# Mutations at the interface between a minibinder and Cas2

## The target surface and the binder

The binder covered a face of β-strands, together with the adjoining loops, on the CRISPR-associated endoribonuclease Cas2 from a Saprospiraceae bacterium. This surface combined hydrophobic side chains with several serines and an aspartate. The binder, a 76-residue minibinder, met it through two helices.

Target sequence: MMNYFVSYDISSDRLRNRAAKTLLRLGCRRVQKSVFFAADYTPKELARLKDELHRLLYDHSEPTDSVLCIPVPRNHLPEVVWIGENEAYHQALQKEYSWLA

Starting binder sequence: SEEERELELAFNAALRIINLWKAMKRTNSPRARELFERALEYLLKVFEAESPEEFERYFRELERLIEEFKEVIRAS

Each trial introduced one script-chosen mutation into the best binder design so far, termed the template, and was judged against that design. All structures and changes in binding were computational predictions, and none was checked by experiment.

## The strand face and its margins

Trial 1 introduced W21N in helix 1, where the tryptophan lay across target S7, D9, S66, V67 and L68. The predicted outcome for engagement of the target was a loss, and the template was kept. The variant could not be placed reliably. Asparagine was probably too small to cover the surface spanned by the indole ring.

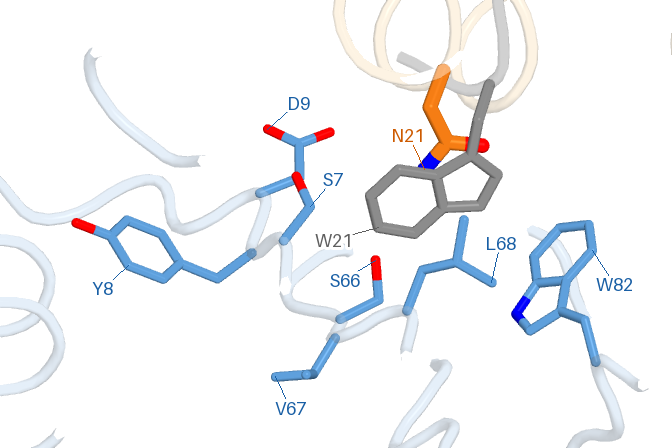
W21N laid onto the template pose, with the old side chain in gray, the new one in orange, and target residues including S7, D9 and L68 in blue. In every panel, a dashed line is a polar contact in that particular model; the discussion ignores those that don't recur across predictions.

Trial 2 made F36E in helix 2, at a phenylalanine with no consistent target contact. After this mutation, the binder was predicted to lose affinity, and F36 was retained. No dependable complex emerged. Direct contacts did not explain the result, although a charge here may have disturbed the binder's own packing.

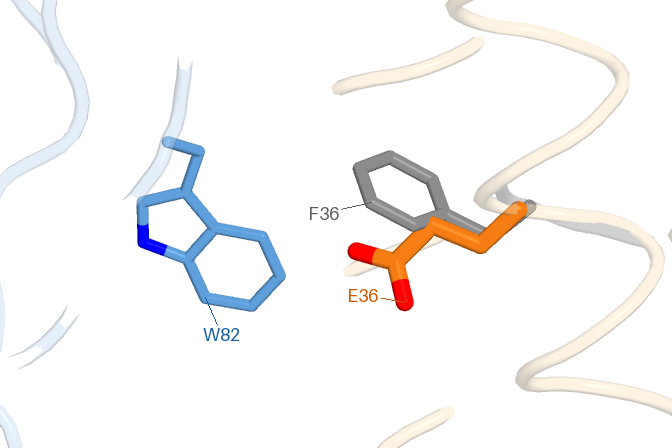
F36E laid onto the template pose, with target W82.

Trial 3 placed L7Y in helix 1, where the leucine only grazed target R74. The modelled hold on the target became tighter, and L7Y was carried forward. The binder shifted, and the tyrosine rested against target V72. The larger ring probably reached surface that leucine had left uncovered.

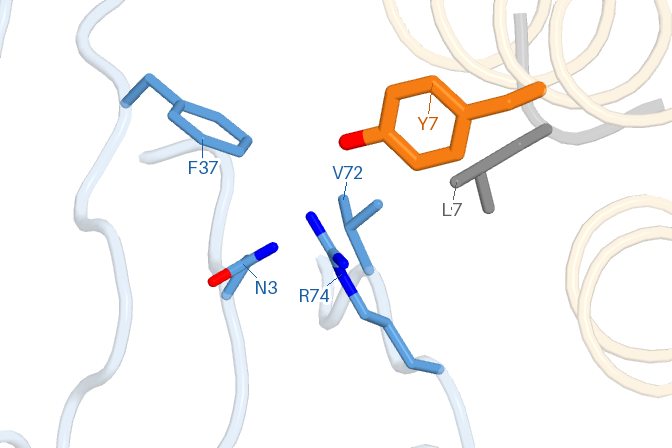
L7Y with target N3, F37, V72 and R74.

Trial 4 tested E48Y in helix 2, where the glutamate had no lasting contact with the target. Predicted affinity was about level, and the mutation was not adopted. The tyrosine did reach target P73, but this peripheral contact apparently added little.

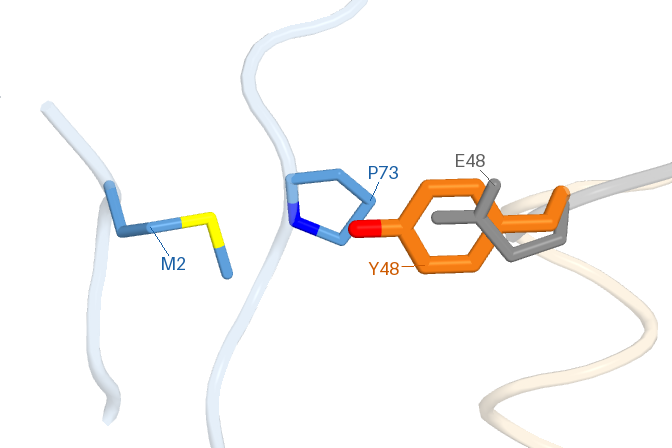
E48Y with target M2 and P73, the template laid onto the new pose.

## The region around target D9 and S34

Trial 5 made W21Y, replacing an indole that touched target S7, Y8, D9, S66, V67 and L68. The computed outcome for engagement was a large loss, so tryptophan stayed. The variant had no well-defined position on the target. Together with W21N, this suggested that the site needed the breadth and shape of the fused rings, and that aromatic character alone was insufficient.

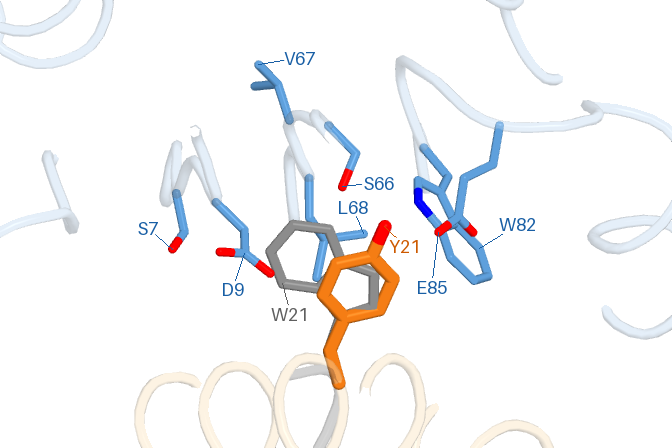
W21Y laid onto the template pose, with target S7, D9, S66, V67 and L68.

Trial 6 introduced K25R in helix 1. The lysine formed a salt bridge with target D9 and hydrogen bonds to target S66 and the T64 backbone. After the mutation, the binder was expected to show lower affinity, and the template was unchanged. Its placement was uncertain. Because the charge was conserved, the bulk or geometry of the guanidinium group was the likelier cause.

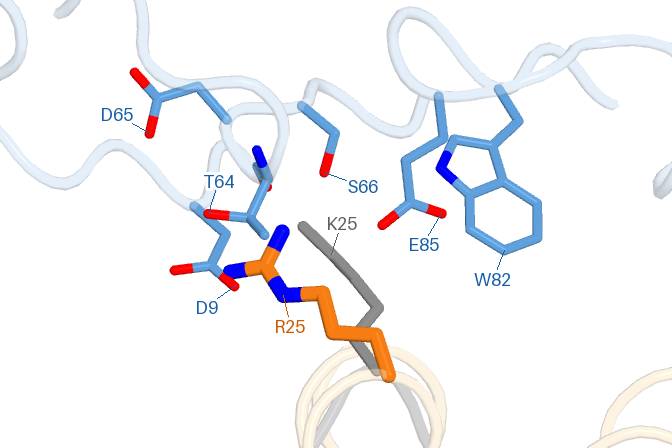
K25R laid onto the template pose, with target D9, T64, D65 and S66.

Trial 7 tested K22Y, at a helix 1 lysine that hydrogen-bonded to target S34. The predicted hold was far looser, and lysine was retained. No reliable binding mode was found. A rigid ring may have been unable to present its hydroxyl where the flexible lysine had placed its amine.

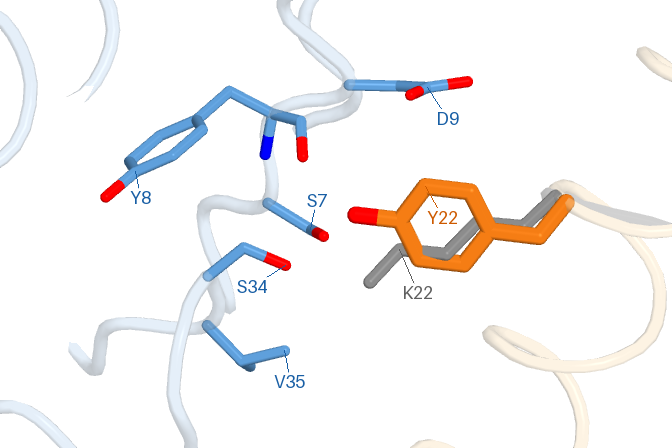
K22Y laid onto the template pose, with target D9, S34 and V35.

## The hydrophobic centre and its border

Trial 8 made A14V in helix 1, where the alanine sat against target F5. Computed affinity stayed roughly flat, and alanine was kept. Valine still touched F5, but the binder moved, and binder I18 lost its contacts with target F5 and I70. Any benefit of the added bulk may have been offset one helical turn away.

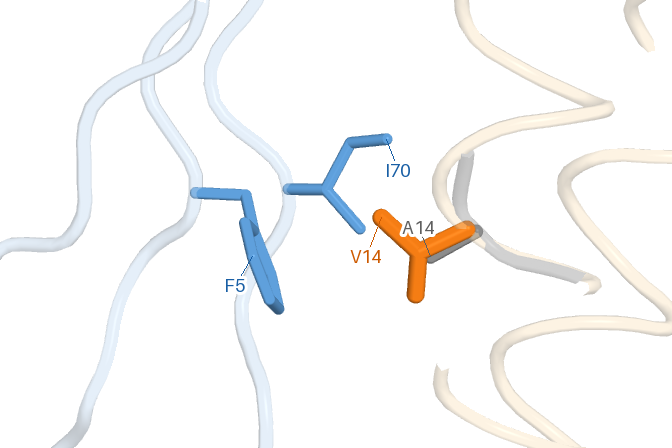
A14V with target F5 and I70, the template laid onto the new pose.

Trial 9 introduced I18L, at a helix 1 isoleucine nestled among target F5, V35 and I70. The predicted outcome for engagement was a large loss, and the mutation was discarded. The complex was poorly defined. As the two residues are isomers of similar hydrophobicity, the fit probably depended on where the side chain branched.

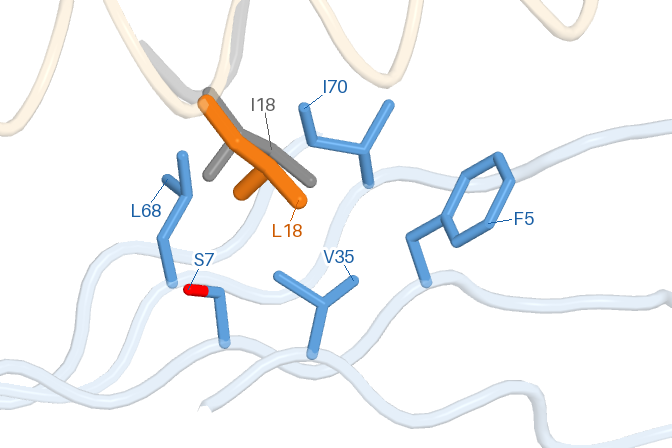
I18L laid onto the template pose, with target F5, V35 and I70.

Trial 10 tested K22N, again at the lysine bonded to target S34. After this mutation, the binder was predicted to have much lower affinity, and K22 remained. The variant could not be positioned with certainty. Asparagine can donate hydrogen bonds but is short, so this result and K22Y both pointed to a need for flexible reach, positive charge or both.

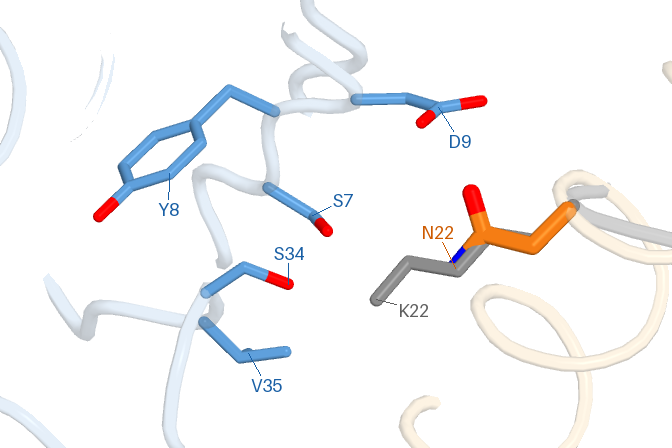
K22N laid onto the template pose, with target D9, S34 and V35.

Trial 11 made L40I in helix 2, where the leucine leaned on target I70. The modelled hold was far looser, and leucine stayed. No trustworthy arrangement was obtained. Branching at the β-carbon is less favorable in a helix, and it may also have upset packing against the target or within the binder.

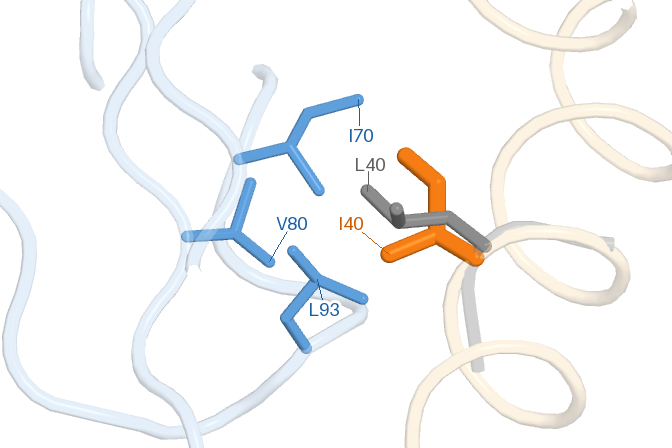
L40I laid onto the template pose, with target I70, V80 and L93.

## The polar end of helix 1

Trial 12 introduced K25N, at the lysine linked to target D9, S66 and the T64 backbone. Predicted affinity went up, and K25N joined L7Y in the template. The asparagine hydrogen-bonded to target D9, and a shift of the binder brought its L15 against target Y89. Given the loss with arginine, a compact polar residue may have let the helix settle more favorably, even without the salt bridge.

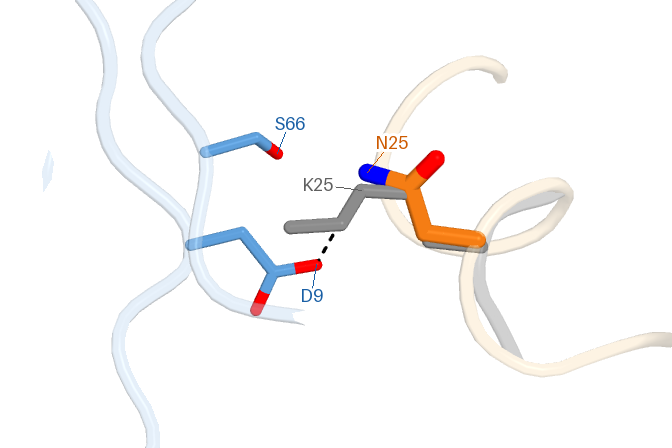
K25N with target D9 and S66, the previous template laid onto the new pose.

Trial 13 tested R26Y, at an arginine that made only marginal contact with target D9 in this template. The computed outcome for engagement was a large loss, and arginine was kept. The variant lacked a reliable placement. So slight a contact did not explain the result, but binder R26 had formed a salt bridge with target D9 in the starting design, and its charge may still have mattered.

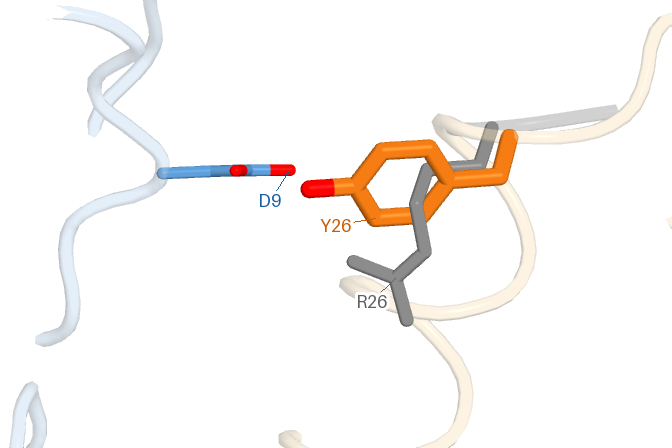
R26Y laid onto the template pose, with target D9.

Trial 14 made R26D, reversing the charge of the same arginine beside target D9. After this mutation, the binder was expected to show far lower affinity, and the template stood. The new contacts could not be assigned with confidence. Repulsion between the carboxylates was plausible, although the result with neutral tyrosine suggested that removing the positive charge was itself costly.

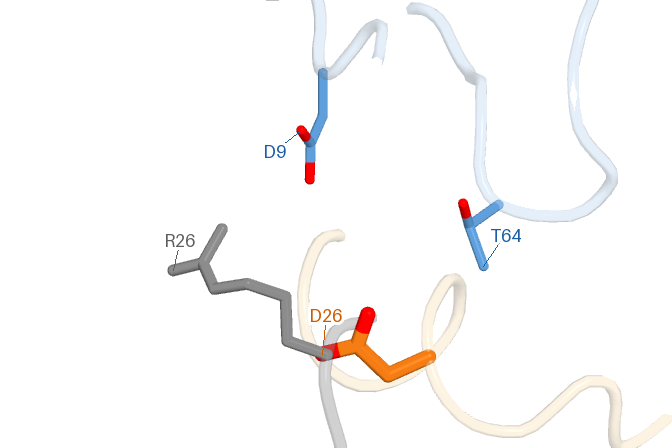
R26D with target D9 and T64.

## Along the length of helix 1

Trial 15 introduced Y7F. In this template, the tyrosine touched target V72 and N75 and hydrogen-bonded to the backbone of target P73. The predicted hold was neither appreciably tighter nor looser, and tyrosine was retained. The binder shifted, with phenylalanine against target V72 and L77. The advantage over leucine therefore seemed to come mainly from the ring, with little owed to the hydroxyl.

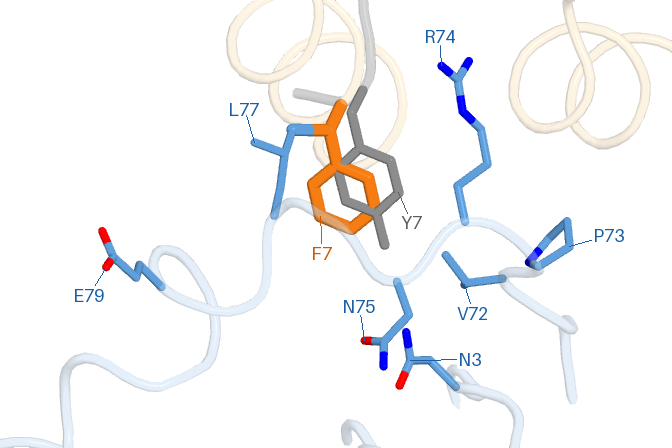
Y7F with target V72, P73, N75 and L77.

Trial 16 tested N25Y, at the asparagine hydrogen-bonded to target D9. Computed affinity dropped sharply, and asparagine stayed. The binding mode was left unresolved. Crowding by the ring would fit the other results at this position, where asparagine had fared better than lysine and the bulkier arginine worse.

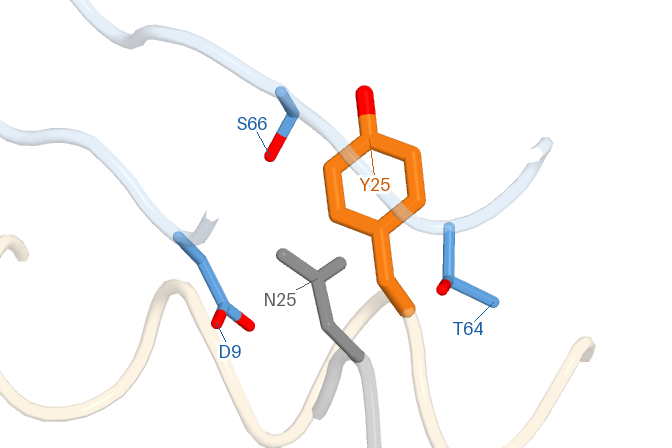
N25Y with target D9, T64 and S66.

Trial 17 made I17K, at an isoleucine that merely brushed target I70. The predicted outcome for engagement was a large loss, and the mutation was dropped. No dependable complex was modelled. The original contact was too slight to account for this, but lysine may have brought an unpaired charge into hydrophobic surroundings or weakened the binder's core.

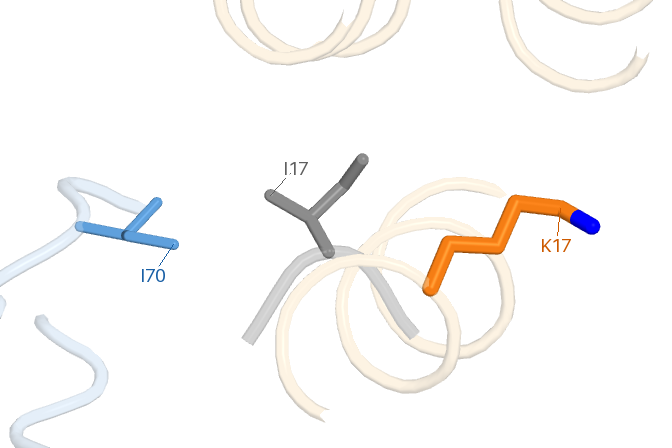
I17K laid onto the template pose, with target I70.

Trial 18 introduced F11L, at a phenylalanine that lay against target F5, F37 and Y89. After this mutation, the binder was predicted to show a large gain in affinity, and F11L was carried forward. The binder shifted, and the leucine contacted target F5 and V72. Binder Y7 gave up its packing against target V72 and N75 and its bond to the P73 backbone. It instead hydrogen-bonded to target N3 and the V72 backbone and rested against target R74. The smaller leucine probably allowed this end of the helix to seat better, although the contribution of each new contact was not isolated.

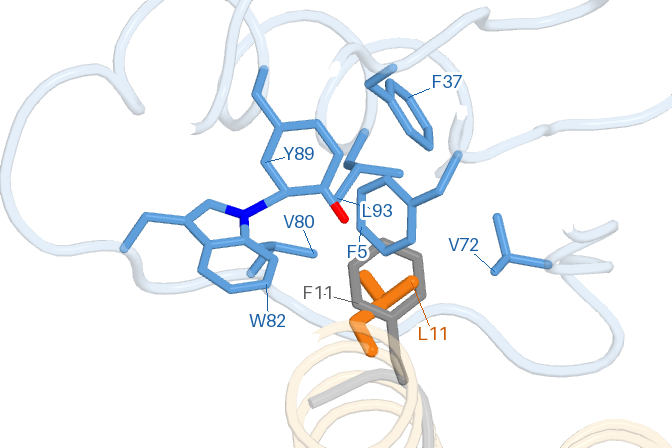
F11L with target F5, F37, V72 and Y89.

## The interface as a whole

The best design was L7Y/F11L/K25N. It was predicted to bind far better than the starting design, and its interface was modelled with confidence.

Final binder sequence: SEEEREYELALNAALRIINLWKAMNRTNSPRARELFERALEYLLKVFEAESPEEFERYFRELERLIEEFKEVIRAS

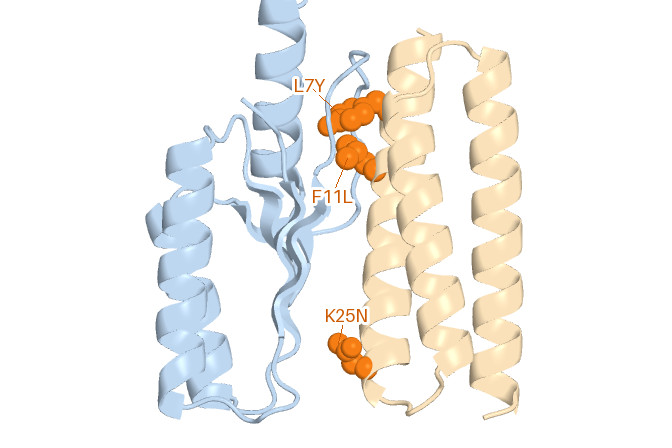
The final complex, with the target in pale blue, the binder in pale orange and the L7Y/F11L/K25N side chains as orange spheres.

The predictions favored an interface carried mainly by helix 1. Binder L11, A14, L15 and I18 gathered around target F5, with leucine preferred to phenylalanine at position 11, isoleucine preferred to leucine at 18, and alanine sufficient at 14. The neighboring strands called for tryptophan at binder position 21, and the loop around target V72 for an aromatic ring at binder position 7. From helix 2, binder L40, L44 and F47 covered target I70 through P73, while the backbone of binder A49 bonded to target H76. Of these supporting positions only 40 was varied, and it favored leucine over isoleucine.

At the polar end, the predictions favored lysine at binder position 22 for target S34. Target D9 was best served by a hydrogen bond from a compact asparagine at binder position 25 and a salt bridge from arginine at 26. The changes to avoid in the binder were a smaller side chain at 21, bulk at 25, loss of the long cationic residues at 22 or 26, charged replacements at 17 or 36, and seemingly conservative exchanges of leucine and isoleucine at 18 or 40.